Interviewer: The target is an anti-sigma factor antagonist from Bacteroidota: MALVIKIKEVNNVVLIALNGNLDTNTAPDAETEINNLLDKGTKKIIINLENTKYVSSAGLRIFLATAKKMTAASGAVKLCCANDVVQEILDISGFSSILDVKPTEKEALEDI

The starting nanobody, numbered sequentially, is: EVQLVESGGGLVQAGGSLRLSCVASGILLGDGLLAWYRQPPGNERDWVATIIADDTVYADSVKGRFTVSRDNAKNTLYLQMNSLEPEDTATYYCWDLDYNIWGQGTLVTVSS

Predicted structure:
Amino acid sequence: MALVIKIKEVNNVVLIALNGNLDTNTAPDAETEINNLLDKGTKKIIINLENTKYVSSAGLRIFLATAKKMTAASGAVKLCCANDVVQEILDISGFSSILDVKPTEKEALEDI
Amino acid sequence: EVQLVESGGGLVQAGGSLRLSCVASGILLGDGLLAWYRQPPGNERDWVATIIADDTVYADSVKGRFTVSRDNAKNTLYLQMNSLEPEDTATYYCWDLDYNIWGQGTLVTVSS
Repeated sequence: MALVIKIKEVNNVVLIALNGNLDTNTAPDAETEINNLLDKGTKKIIINLENTKYVSSAGLRIFLATAKKMTAASGAVKLCCANDVVQEILDISGFSSILDVKPTEKEALEDI
Repeated sequence: EVQLVESGGGLVQAGGSLRLSCVASGILLGDGLLAWYRQPPGNERDWVATIIADDTVYADSVKGRFTVSRDNAKNTLYLQMNSLEPEDTATYYCWDLDYNIWGQGTLVTVSS
């Protein structure tokens, strides 16, 4: 249940990889890192879920909160690379209809 | 035993209203993600609405007519359904993401 957060920048887009489980124990760490990016004026974020094993309610709350904050700041956030488990969670929760989810990092980068 | 139990279904005329309840036992609903689904006769379950903390999202087909809410003091999720149409006829289920449990359903029949 550990989470390793890796951040890099490609052109004006910040890519944040959430490696591990995004749950009640780890969501605060992810939220802190995302809020730090927002405080620095980041306008384009891609959350890469390639190595995200699971997302709980606490994790989905972070995605929704980030999307709302980015919209308010006239920025954009996308999710990408969800595995079958995480993609099913996004689908069954209704979140894939309200969040911008792409199959690949390339596709997320192309139209952010 | 962890259980979700829906109630409040019944027969109603088109244009009418119903309020569905989903009572949890063995768990606390808290701020977790809860959703309403519906299964029309002979069809698959369709997403209706989601609540996570104080945030709500709705399927386009019910937006403006249905309201989801939660009362943590009563450990209960609600779905207020107004302006009902025959197409709303279905068995309605509540779902808790973090425990991955469904209720047994409550039947809503909307007549012309």

Designer: Every structure and binding effect here is computed rather than measured.

Interviewer: What does Ile52Asp do in the binder's CDR2?

Designer: It is expected to reduce affinity sharply. Ile52 rests against the target's Ser57, Leu60 and Arg61, whereas the aspartate variant has no reliable docked structure. Burying a charge beside Leu60 probably costs more than nearby Arg61 can repay.

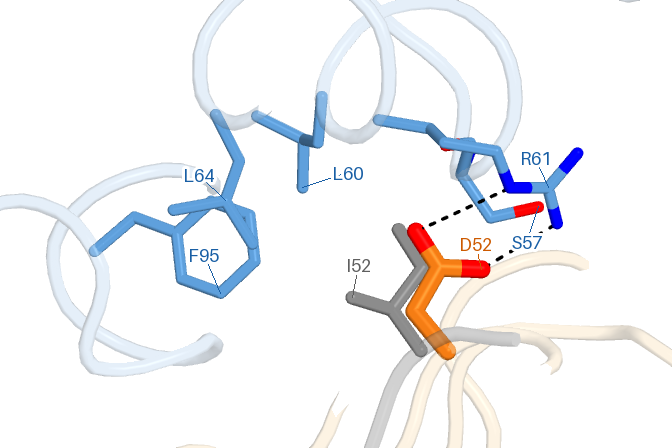
Ile52Asp beside target Ser57, Leu60 and Arg61, with the old side chain gray, the new one orange and target residues blue. In every panel, a dashed line is a polar contact in that particular model; the description keeps to bonds found in a majority of the models.

Interviewer: How about Asp31Met/Thr50Pro, in CDR1 and CDR2?

Designer: Predicted affinity is lower. Methionine gives up Asp31's salt bridge to the target's Arg61. Proline still touches target Ser93 but cannot make threonine's hydrogen bond to its backbone, and packing on target Ile92, Leu64 and Ser57 thins. Either substitution could be responsible.

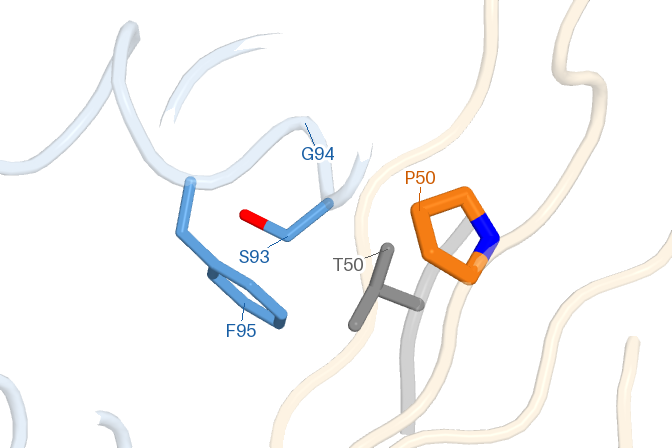
Thr50Pro with target Ser93, Gly94 and Phe95.

Interviewer: And Asp98Trp, in CDR3?

Designer: That variant scores far below the baseline. Asp98 hydrogen-bonds to both the side chain and backbone of the target's Ser57. With tryptophan, no convincing complex emerges, suggesting that a bulky ring cannot replace this compact hydrogen-bond acceptor.

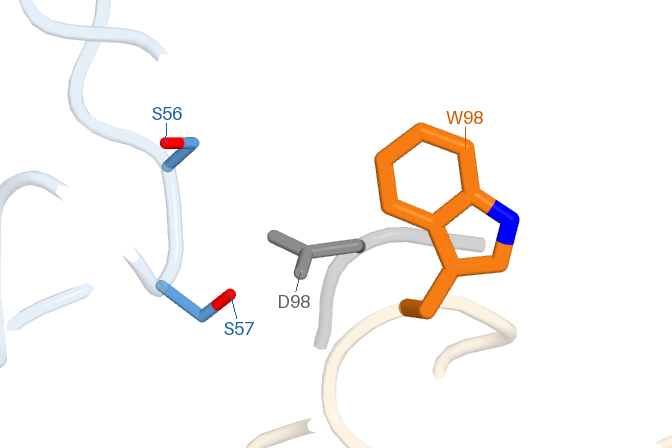
Asp98Trp with target Ser56 and Ser57.

Interviewer: What happens with Leu34Met in CDR1?

Designer: Predicted affinity is essentially unchanged. Neither side chain makes lasting contact with the target, and although the neighbouring Leu33 gains some packing on target Ser57, the baseline keeps Leu34.

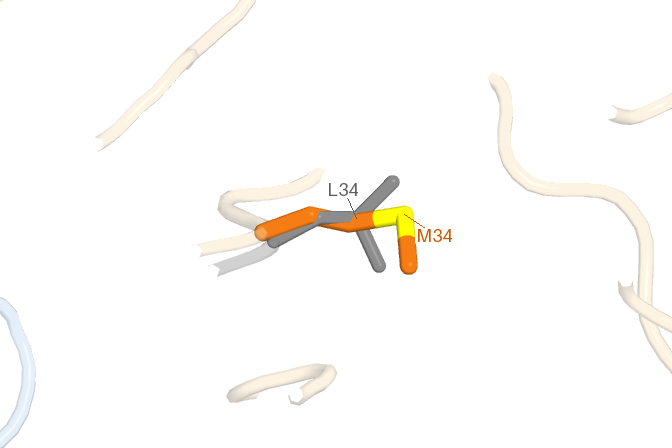
Leu34Met, with no target residue close enough to draw.

Interviewer: How does Leu97Tyr fare in CDR3?

Designer: It is predicted to bind worse. Tyrosine keeps leucine's contacts with target Ser57 and Ile89, reaches Ser56 and hydrogen-bonds to the backbone of Val55. But the binder's Leu33 loses its hydrogen bond to Ser57, and its Tyr37 and Trp102 stop packing on target Ile92. The larger ring seems to gain locally at the expense of the wider fit.

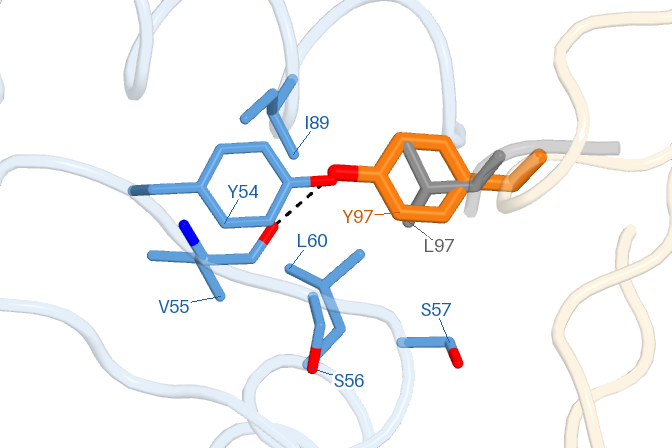
Leu97Tyr with target Tyr54, Val55, Ser56, Ser57 and Ile89.

Interviewer: What about Val57Leu in the binder's CDR2?

Designer: This is expected to enhance affinity, and it becomes the baseline. Valine reaches only the target's Ile98, while leucine also meets Phe95. Better coverage of that hydrophobic patch plausibly outweighs the lost contact between binder Leu97 and target Ser57.

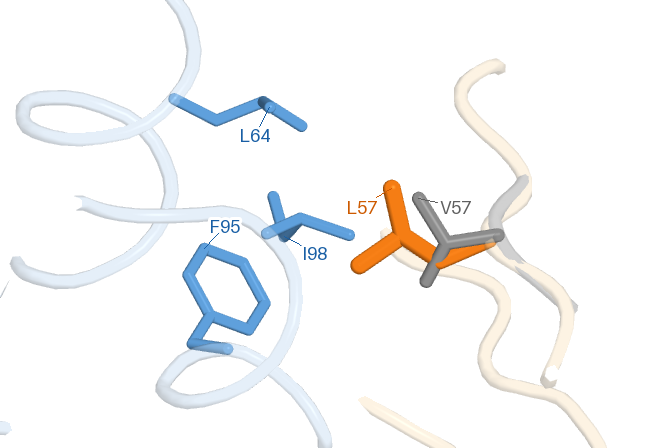
Val57Leu with target Leu64, Phe95 and Ile98.

Interviewer: What comes of adding Leu28Val/Ala53Trp?

Designer: The pair scores above the baseline, and both are carried forward. Position 28, in CDR1, has no persistent target contact with either residue. In CDR2, Ala53 touches only target Arg61, whereas tryptophan spreads across Ser57, Ala58 and Arg61. That broader surface is a plausible explanation, though this variant cannot separate the two substitutions.

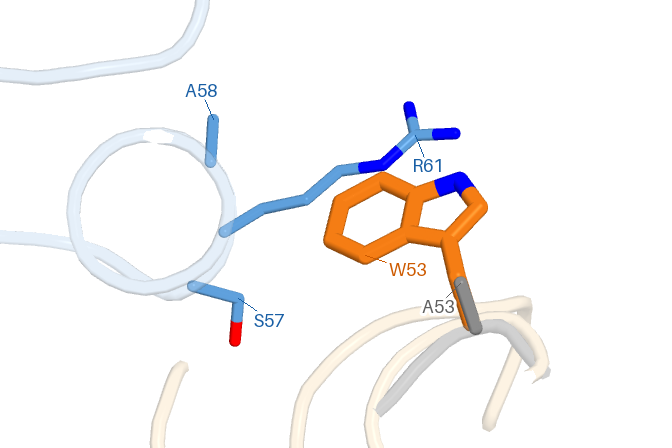
Ala53Trp with target Ser57, Ala58 and Arg61.

Interviewer: And Tyr58Leu, also in CDR2?

Designer: It scores about level with the baseline. Neither residue consistently engages the target, so the aromatic ring appears to matter little to the interface. Tyr58 stays.

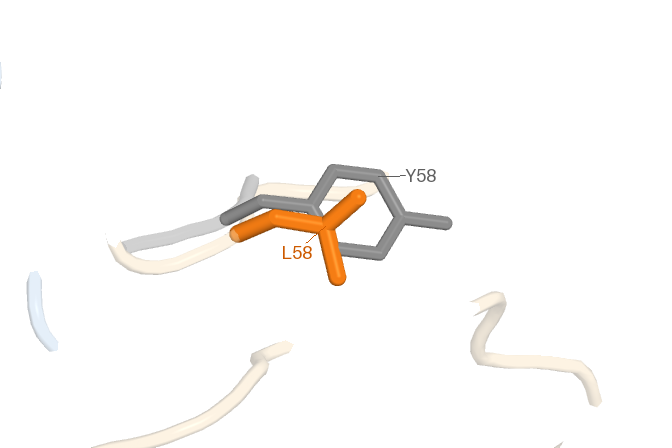
Tyr58Leu, with no target residue within drawing range.

Interviewer: What is the effect of Leu33His in CDR1?

Designer: Predicted affinity is much lower. Histidine retains the main-chain hydrogen bond to target Ser57 and the packing on Ser93 and Phe95, even adding a bond to Ser93's backbone. Binder Leu97 meanwhile trades target Ile89 for Ser93. These contacts hardly explain so large a drop, but burying a polar ring beside Phe95 may be costly.

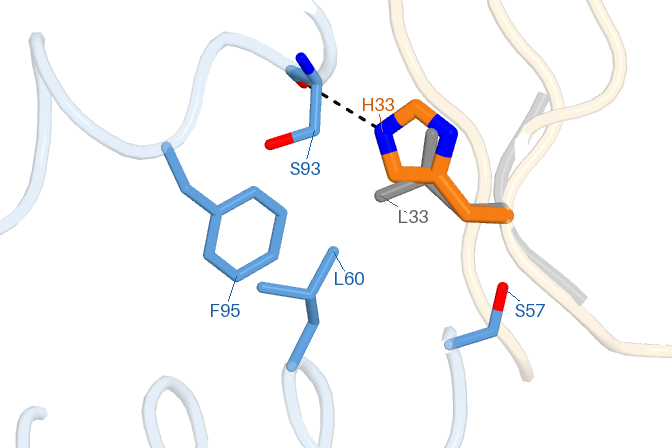
Leu33His with target Ser57, Leu60, Ser93 and Phe95.

Interviewer: How does Asp55Glu do in CDR2?

Designer: The variant scores below the baseline. Glutamate preserves aspartate's contact with target Leu64 and its salt bridge to Lys68, and also lies against that lysine. Nothing in those contacts accounts for the decline.

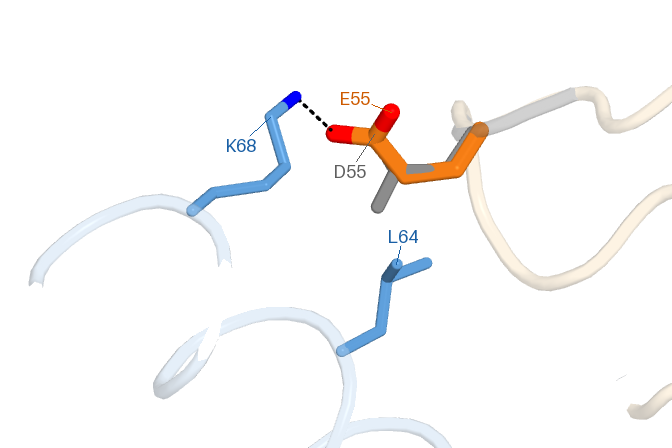
Asp55Glu with target Leu64 and Lys68.

Interviewer: What about Thr50Asp?

Designer: Little changes in predicted affinity, so threonine remains. Aspartate loses the hydrogen bond to the backbone of target Ser93 and only grazes Ser93 and Phe95, while binder Leu97 slips off target Ile89. That hydrogen bond therefore looks dispensable in this pose.

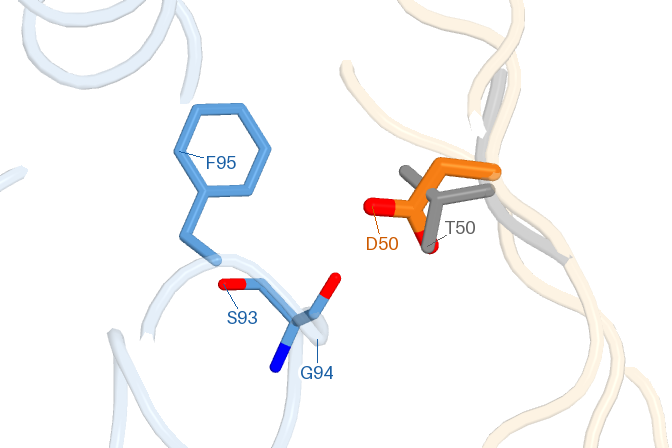
Thr50Asp with target Ser93, Gly94 and Phe95.

Interviewer: And reversing a charge with Asp55Lys?

Designer: It is predicted to bind better and becomes the baseline. Position 55 leaves target Leu64 and Lys68, hydrogen-bonding to the backbone of Ser93 instead, and the whole pose shifts. The binder's Leu33 moves from target Phe95 to Ile92, and its framework Trp47 from Gly94 to Ile92. Framework Tyr37 swaps a hydrogen bond to Ile92's backbone for one to target Glu88. The gain may come from this reseating around Ile92 more than from any single bond.

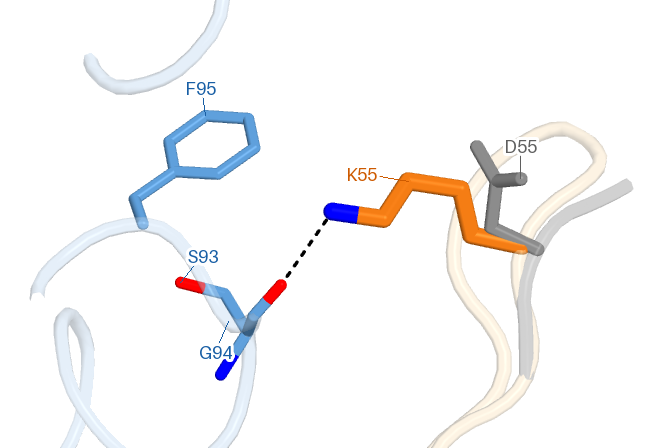
Asp55Lys with target Ser93, Gly94 and Phe95, the old binder laid onto the new pose.

Interviewer: From there, what does Lys55Arg/Asp98Ser do?

Designer: A large reduction in affinity is expected. Arginine leans on target Phe95 instead of bonding to Ser93's backbone. Serine loses both of Asp98's hydrogen bonds to target Ser57, and binder Trp53 comes away from target Leu60. With two polar anchors gone together, neither substitution can take the blame alone.

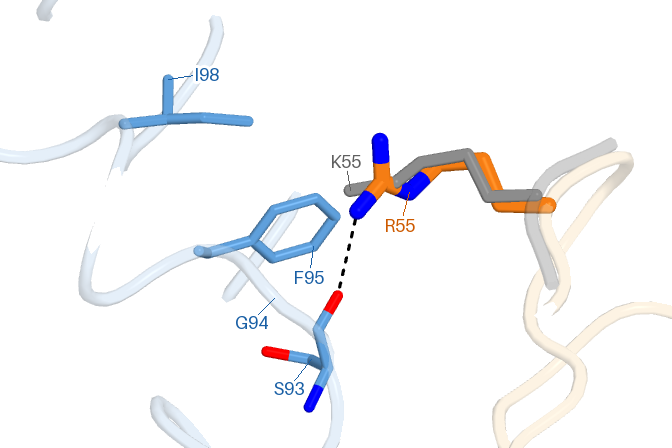
Lys55Arg with target Ser93, Gly94, Phe95 and Ile98.

Interviewer: How about Trp53Gly?

Designer: This variant is predicted to bind far worse. In the baseline, Trp53 now covers target Leu60, Arg61, Leu64 and Phe95, while glycine scarcely reaches Arg61. The pose shifts again: binder Leu33 returns to Phe95, Tyr37 gives up target Glu88, and Leu33 and Trp47 both leave target Ile92. The large ring appears to hold the baseline's arrangement in place.

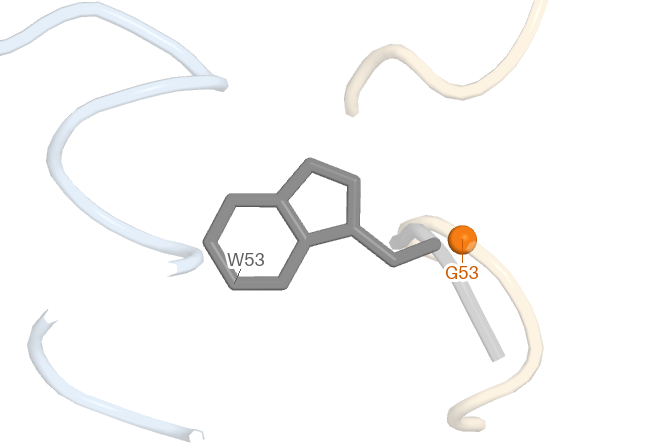
Trp53Gly, the old binder laid onto the new pose, with no target residue close enough to draw.

Interviewer: What happens with Ala35Phe/Trp53Asn?

Designer: It scores far below the baseline, and no dependable binding pose is found. Asparagine is small and polar for the patch Trp53 covers. Ala35, in CDR1, just brushes target Ile92, so phenylalanine might crowd that spot, but the two effects cannot be disentangled.

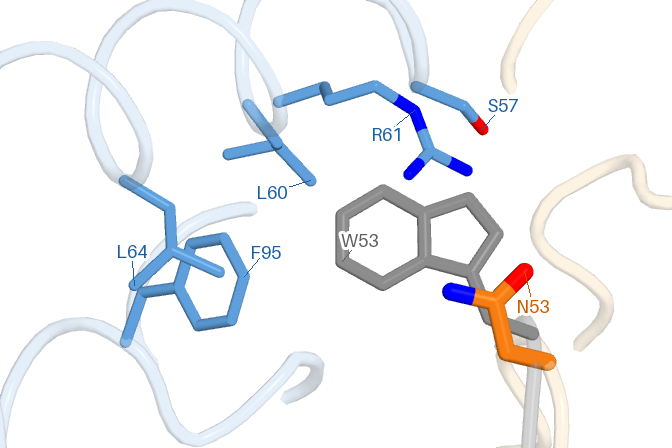
Trp53Asn with target Ser57, Leu60, Arg61, Leu64 and Phe95, the variant laid onto the earlier design's pose.

Interviewer: And Lys55Ile/Leu97Ala?

Designer: Predicted affinity is lower. Isoleucine loses lysine's hydrogen bond to target Ser93 and finds no stable replacement. Alanine keeps the main-chain bond to target Tyr54 but sheds Leu97's packing on Tyr54, Ser56 and Ile89. Binder Trp95 picks up Ile89, yet Leu33 loses its hold on target Ser57 and Ser93. Either substitution, or both, could explain the result.

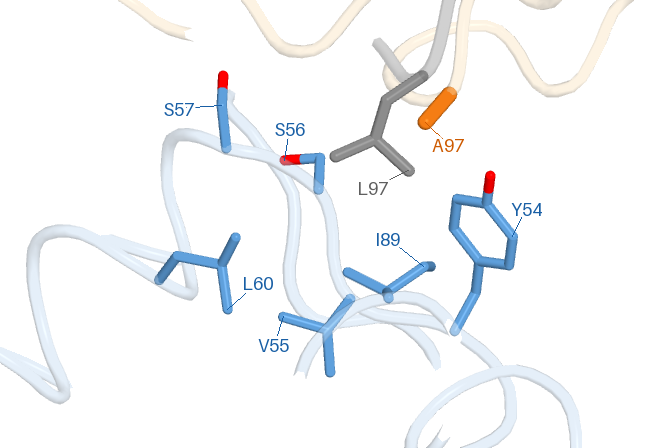
Leu97Ala with target Tyr54, Val55, Ser56, Ser57 and Ile89.

Interviewer: Which design comes out best overall?

Designer: The one carrying Leu28Val/Ala53Trp/Asp55Lys/Val57Leu, which is predicted to bind far better than the start, with a confidently modelled interface. Its sequence is: EVQLVESGGGLVQAGGSLRLSCVASGIVLGDGLLAWYRQPPGNERDWVATIIWDKTLYADSVKGRFTVSRDNAKNTLYLQMNSLEPEDTATYYCWDLDYNIWGQGTLVTVSS

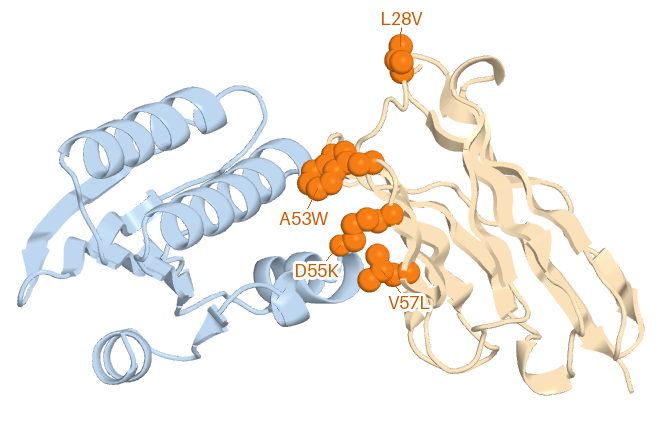
The final complex, with the target pale blue, the binder pale orange and side chains that differ from the start as orange spheres.

Interviewer: What does this target want from a binder?

Designer: The predictions favor hydrophobic coverage of two areas. The target's Ile92 is surrounded by the binder's Leu33, Tyr37, Trp47, Thr50 and Trp95. The target's Leu60, Arg61, Leu64 and Phe95 suit a large aromatic at binder position 53. Leucine is also favored at binder position 57, ending up against target Ser93, and at 97, against target Tyr54, Ser56 and Ile89.

Around that packing, they favor specific hydrogen bonds: binder Asp98 to target Ser57, Tyr37 to target Glu88, and Lys55 to the backbone of target Ser93. That lysine is preferred even to an acid paired with target Lys68. Binder positions 34 and 58 tolerate the swaps tried, as does 50 with aspartate.

They argue against aspartate at binder position 52, histidine at 33, bulky rings at 97 or 98, and stripping the ring from 53. An extra contact is not enough on its own, especially if it unsettles the fit around the target's Ser57 and Ile92.